Biochemist: The target is the SB domain of human Tumor susceptibility gene 101 protein: APLYKQILNLYAEENAIEDTIFYLGEALRRGVIDLDVFLKHVRLLSRKQFQLRALMQKARKTAGLSDLY

The starting minibinder is: NSEDEEDENDPFLRAYIRRRGRLLIIVLDVIIEATAESDSPDDKLLFRQATSIRNKVQRYLDEGGSKSVVINAYKELDSAIFAFQ

Modelled complex:
């Protein structure tokens, strides 16, 4: 149960990152932020996304092994 | 490497990587739009780099392939942003 809750929480965090990228893109189009600011945020969020992917992959592998025995 | 093959055969991880690829396309399109009309040499380079990365990711989304295409695309974009700044 805790492992499956962790998997769901990782999904929710990914959805939040996706929303953040959408709003950053709109802010750039409106001129609220410049390209340098946009790119800095994209870089940080992209690194977080791949950390989450690595954690997701490990959590799913562990859950699959647990389900078998 | 067998680890890469195992990841590609996991339908959940494949769907996850495809989602990340589509999000990357959104980011790349914002960058391309922001740099398309600029005469700045730095902006022109970023435009070309973003366009190249976008083509690779779009091909993966259209035709499939190794998850490394999307992972490498994120690395290429990170390097391009670092060099831009």
């Amino acid at each position: 149960a805790p492992l499956y809750k962790q998997i769901l929480n990782l999904y929710a965090e990914e959805n939040a990152i996706e929303d953040t990228i959408f709003y950053l893109g709109e802010a750039l189009r409106r001129g609220v932020i410049d390209l340098d600011v946009f790119l800095k945020h994209v870089r940080l969020l992209s690194r977080k996304q791949f950390q989450l992917r690595a954690l997701m992959q490990k959590a799913r592998k562990t859950a699959g092994l647990s389900d078998l025995y | 490497n067998s680890e890469d093959e195992e990841d590609e055969n996991d339908p959940f991880l494949r769907a996850y990587i495809r989602r990340r690829g589509r999000l990357l396309i959104i980011v790349l399109d914002v960058i391309i739009e922001a740099t398309a009309e600029s005469d700045s040499p730095d902006d022109k380079l970023l435009f070309r780099q973003a366009t190249s990365i976008r083509n690779k990711v779009q091909r993966y989304l259209d035709e499939g392939g190794s998850k490394s295409v999307v992972i490498n695309a994120y690395k290429e974009l990170d390097s391009a942003i670092f060099a831009f700044q």

Structural biologist: All the structures and outcomes we discuss are computed, not measured.

Biochemist: Binder E33 forms a salt bridge with target R29. Before I consider ordering E33→Y, is it predicted to hurt binding?

Structural biologist: No, it looks essentially neutral, so the starting design remains our reference, the best so far. The tyrosine's placement is too uncertain to say what replaces the bridge.

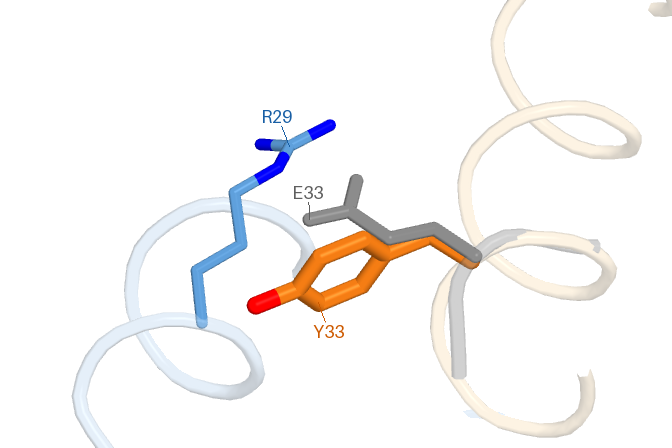
Binder E33→Y beside target R29, with the old side chain gray, the new one orange and target residues blue. Throughout, dashed lines are the polar contacts of just the one model drawn; only those that persist from model to model count as bonds in the text.

Biochemist: Binder S2 has no stable target contact, while R20 pairs with target E14, rests against Q49 and hydrogen-bonds to its backbone. Could S2→N + R20→K weaken the interaction?

Structural biologist: Unlikely; predicted binding stays similar, and the reference stands. Binder N2 remains unengaged, and K20 only grazes target Q49, F50 and R53. A new hydrogen bond from binder N9 to target Q57 may offset some losses.

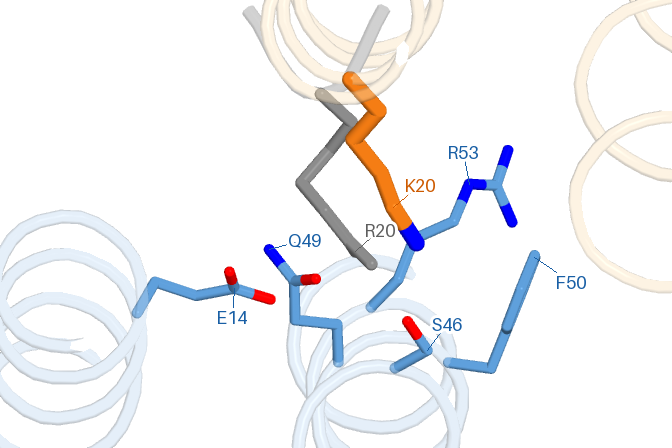
Binder R20→K with target E14, Q49, F50 and R53.

Biochemist: Binder F84, in helix 4, lies against target L35 and L39. Does F84→M compromise binding relative to the reference?

Structural biologist: Yes, it is predicted to. Methionine may cover those leucines less well than the ring does, but without a reliable pose that is conjecture.

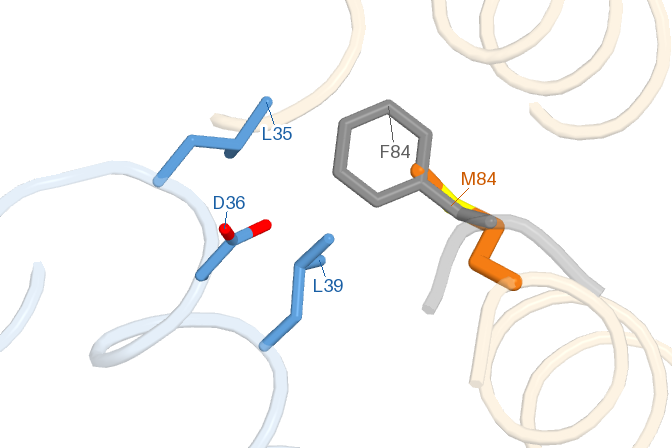
Binder F84→M with target L35, D36 and L39.

Biochemist: Binder Y74, also in helix 4, contacts target S46 and F50. Would Y74→F be expected to raise or lower binding?

Structural biologist: Neither; predicted binding is about the same, so tyrosine stays. The new contacts are uncertain, though the tie suggests the hydroxyl is dispensable when the ring remains.

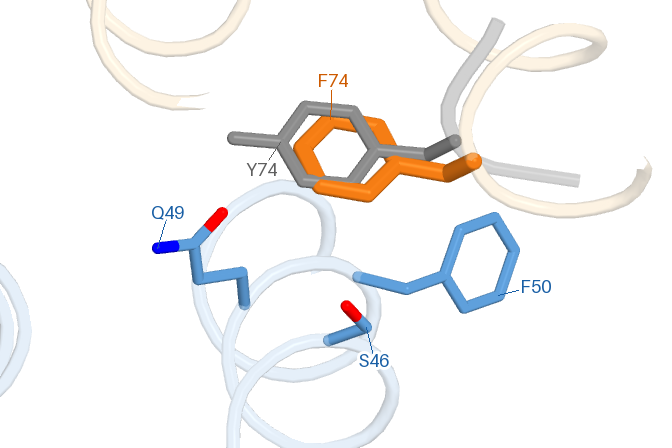
Binder Y74→F with target S46, Q49 and F50.

Biochemist: Along that helix, binder I71 touches target F50, and binder D78 forms salt bridges with target R43 and R47. How would I71→W + D78→Q change the interaction?

Structural biologist: It is predicted to weaken it. Neither new side chain can be placed reliably. Added bulk or lost charge could be responsible, and this candidate cannot separate them.

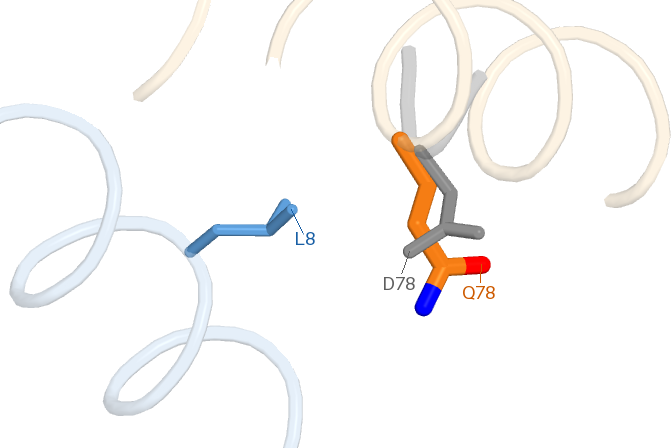
Binder D78→Q with target L8, the reference binder overlaid on the candidate's pose.

Biochemist: Back to binder E33 in helix 2, the partner of target R29. True or false: E33→Q would outperform the reference.

Structural biologist: False; it is predicted to underperform, and its pose is uncertain. Lost charge alone is a poor explanation, since tyrosine also removes the charge and ties.

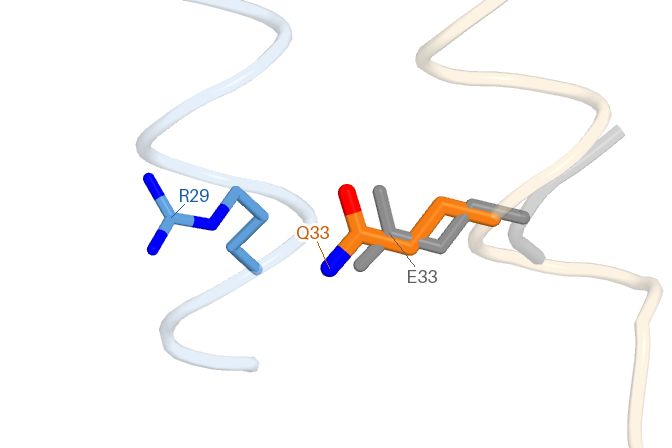
Binder E33→Q beside target R29.

Biochemist: Binder V27, in helix 2, meets target I21 and V42, while binder F84 meets target L35 and L39. Before V27→I + F84→R goes on an order sheet, does it hurt binding?

Structural biologist: No, predicted binding improves greatly, and this candidate becomes the reference. Binder I27 keeps valine's partners, while R84 touches target L39 and adds a salt bridge to target D36. Arginine plausibly suits this spot by offering both a hydrocarbon stem and a charged tip, but this comparison cannot divide the credit.

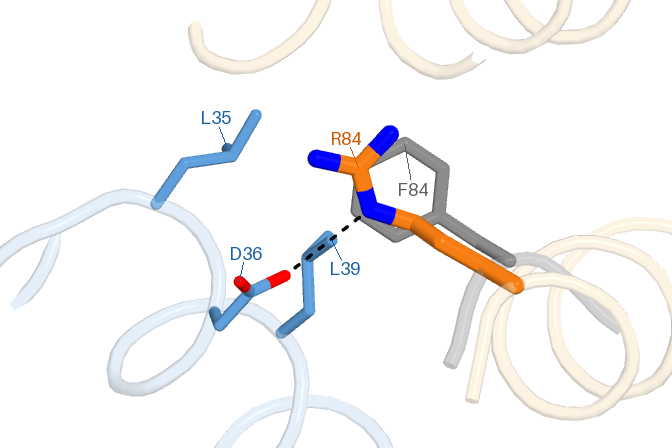
Binder F84→R with target L35, D36 and L39.

Biochemist: In this reference, binder D78 pairs with target R43. Could D78→Q alone weaken the interaction?

Structural biologist: Yes, that is the prediction. Glutamine hydrogen-bonds to the backbone of target R43, but the salt bridge is gone. A neutral amide seems a poor substitute for an acid beside that arginine.

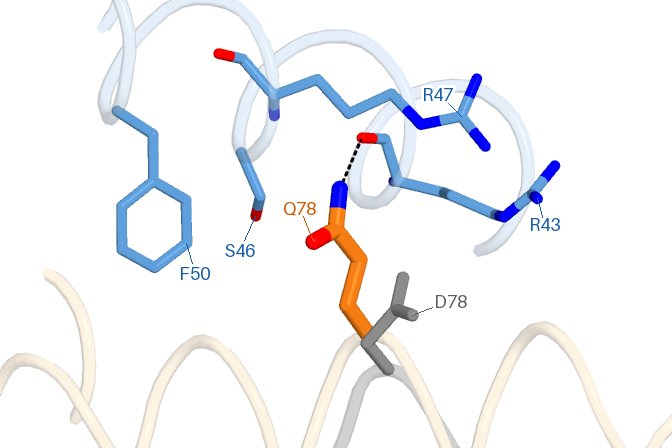
Binder D78→Q with target R43, S46, R47 and F50.

Biochemist: Binder Y74 still rests against target S46 and F50. Does Y74→R compromise binding?

Structural biologist: Yes, the predicted loss is large. Arginine keeps both partners and hydrogen-bonds to the backbone of target S46, yet binder D78 loses its bridge to target R43. A positive charge is probably unwelcome near target R43 and R47, whereas either aromatic ring is tolerated.

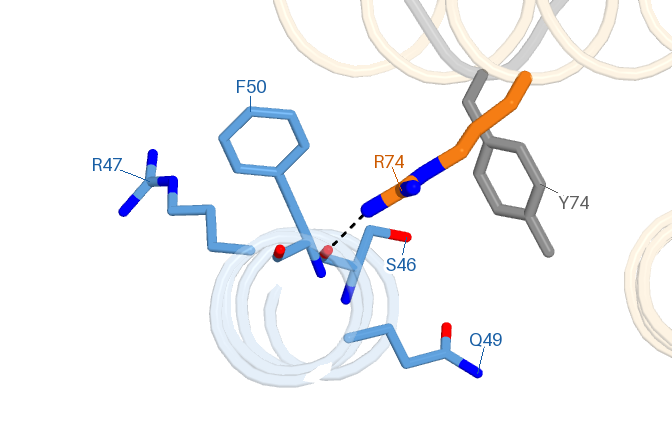
Binder Y74→R with target S46, R47, Q49 and F50.

Biochemist: Binder F12, early in helix 2, sits against target M56 and R60. Should we expect F12→Y to raise or lower binding?

Structural biologist: Raise it, according to the prediction, so Y12 joins the reference. It touches the same two residues, so the contacts don't explain the gain. The hydroxyl may simply suit a partly polar environment.

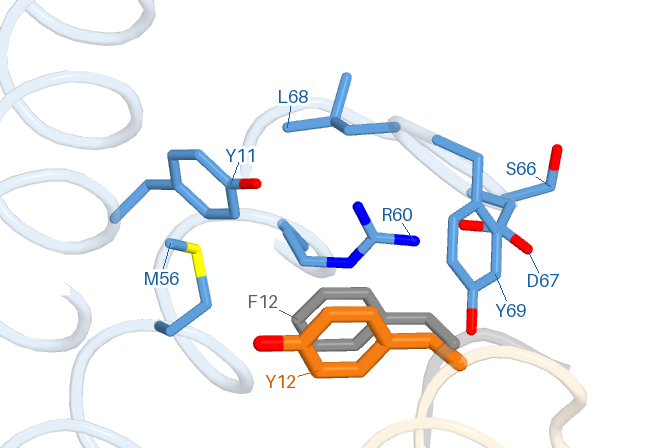
Binder F12→Y with target Y11, M56, R60 and Y69.

Biochemist: Binder I27 now nestles among target I21, F38 and V42. How would the reversal I27→V change the interaction?

Structural biologist: Hardly at all in the prediction, and the reference keeps isoleucine. Valine loses target I21 but holds F38 and V42. Either branched side chain seems adequate, which points to binder R84 as the main source of the earlier paired gain.

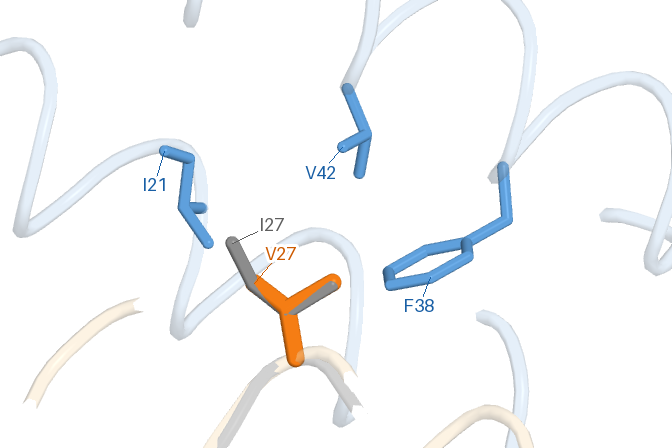
Binder I27→V with target I21, F38 and V42.

Biochemist: Binder D43, in helix 3, only brushes target L35. True or false: D43→W would outperform the reference.

Structural biologist: False; its computed binding is weaker. Tryptophan reaches target L35, D36 and L39, but binder Y12 loses target M56 and R60, and binder Y16 loses a hydrogen bond to target E14. Bulk at one end may shift the binder enough to loosen the other.

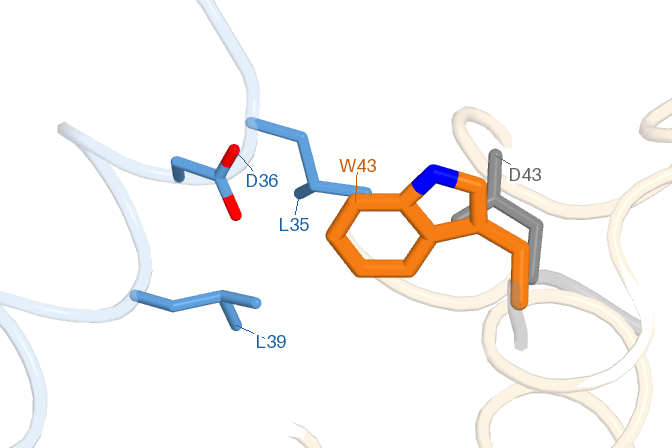
Binder D43→W with target L35, D36 and L39.

Biochemist: In the current reference, binder E33 lies along target R29 and forms a salt bridge with it. If I were ordering E33→Q in this background, would it hurt binding?

Structural biologist: No, here it is predicted to be essentially neutral, and glutamate stays. Glutamine scarcely reaches target R29. The same edit sets the starting design back, so its cost apparently depends on the rest of the interface.

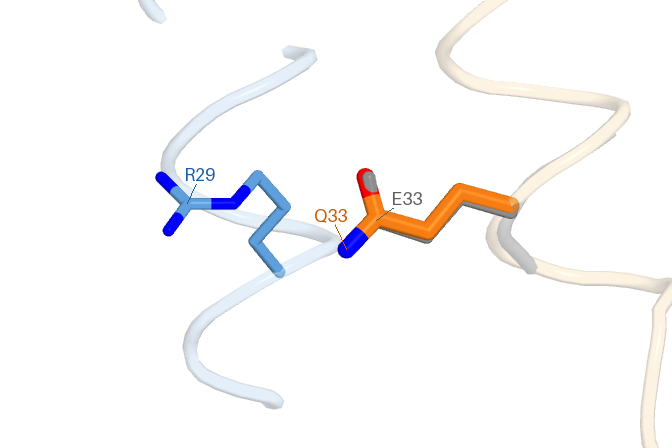
Binder E33→Q beside target R29.

Biochemist: Binder I17, in helix 2, has no consistent target contact in this reference. Could I17→Y weaken the interaction?

Structural biologist: Unlikely; it is expected to strengthen it, and this candidate becomes the reference. Tyrosine lies against target R53 and hydrogen-bonds to it. Its longer reach and hydroxyl probably outweigh the losses elsewhere, including binder Y16's contact with target E14.

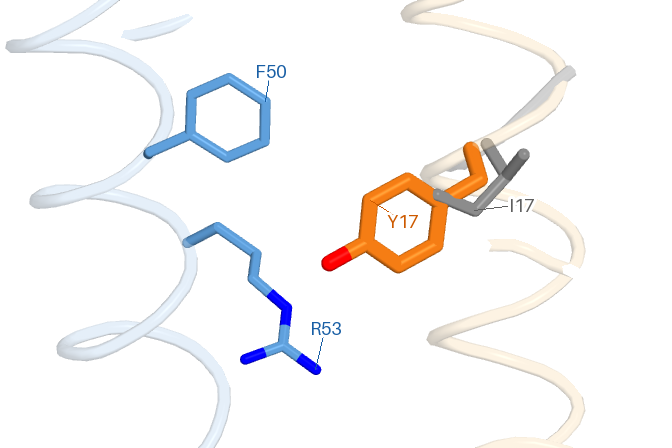
Binder I17→Y with target F50 and R53.

Biochemist: Binder R84 pairs with target D36 and leans on target L39. Does R84→I compromise binding relative to the reference?

Structural biologist: Yes, modelled binding drops. Isoleucine cannot form the salt bridge and only skims target L39. That supports the idea that this position benefits from length and positive charge more than from hydrophobicity alone.

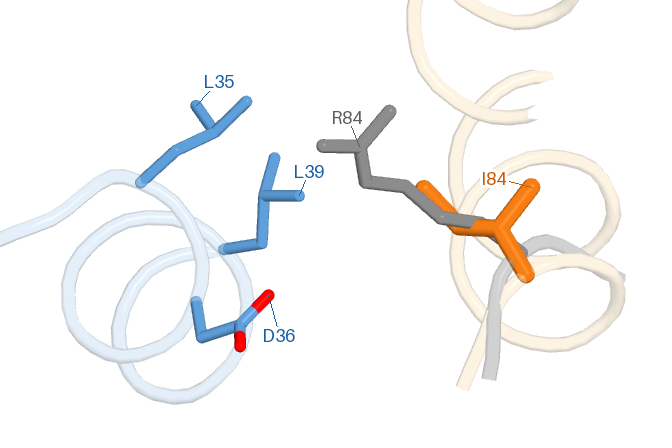
Binder R84→I with target L35, D36 and L39.

Biochemist: Binder T35, in helix 2, makes glancing contact with target L35. Would T35→V be expected to raise or lower binding?

Structural biologist: Neither; the prediction is about level, so threonine stays. Valine is similar in size and its contact is just as marginal, so it probably buries little extra surface.

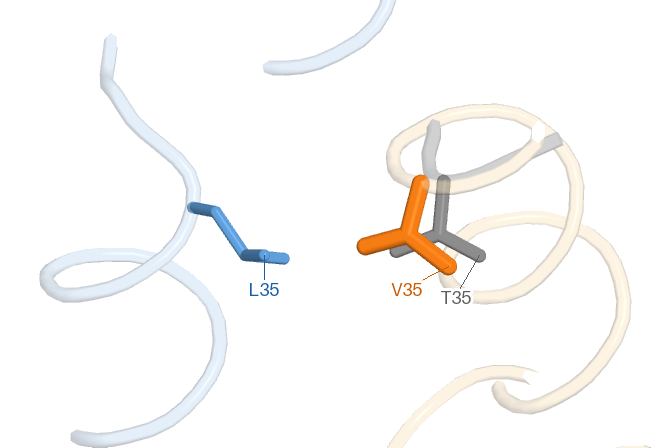
Binder T35→V beside target L35.

Biochemist: Binder Y16, in helix 2, rests on target R53 and hydrogen-bonds to the backbone of target Q49. How would Y16→E change the interaction?

Structural biologist: It is expected to weaken it. Glutamate gives up both contacts and sits near target E14. Losing the ring and bringing two negative charges together probably both contribute.

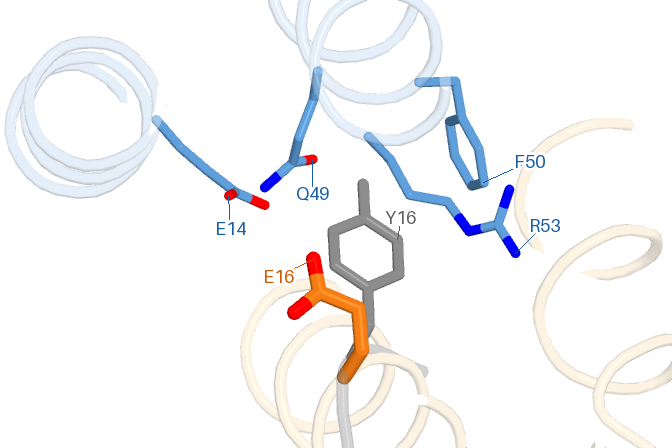
Binder Y16→E with target E14, Q49, F50 and R53.

Biochemist: Which candidate ranks highest overall?

Structural biologist: The one carrying F12→Y + I17→Y + V27→I + F84→R. It is predicted to bind far better than the starting design, and its interface is modelled with confidence. Its sequence is: NSEDEEDENDPYLRAYYRRRGRLLIIILDVIIEATAESDSPDDKLLFRQATSIRNKVQRYLDEGGSKSVVINAYKELDSAIFARQ

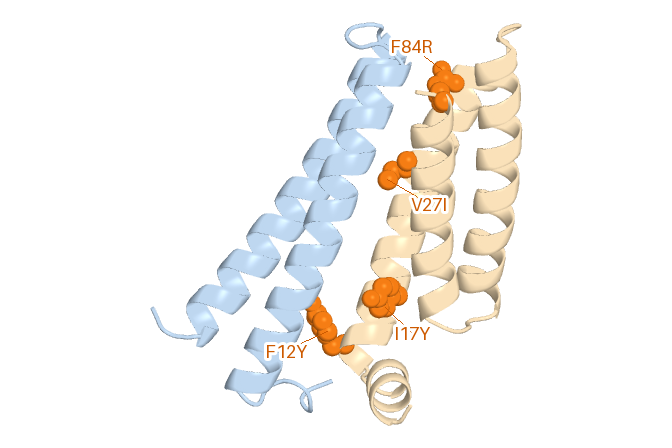
The whole final complex, with the target pale blue, the binder pale orange and side chains that differ from the start as orange spheres.

Biochemist: So what does this target want from a binder?

Structural biologist: The predictions favor a hydrophobic center flanked by aromatic rings and matched charges, presented mainly by binder helices 2 and 4. Binder L23, I27, V30, I31 and I81 cover the patch around target I21, F38, L39 and V42. Of those, only position 27 is varied here, and valine serves about as well as isoleucine.

Tyrosine is favored at binder position 12, against target M56 and R60, and at binder positions 16 and 17, where the rings meet target R53 and can add hydrogen bonds. Binder position 74 suits an aromatic ring against target F50. For charge, the predictions favor an acid at binder position 78 facing target R43, and arginine at binder position 84 facing target D36. The acid at binder position 33 matters less consistently.

They disfavor a positive charge at binder position 74, a negative one at 16, a neutral amide at 78 and methionine or isoleucine at 84. Tryptophan at binder position 43 is also one to avoid, since its extra local contacts come with losses at the far end of the interface.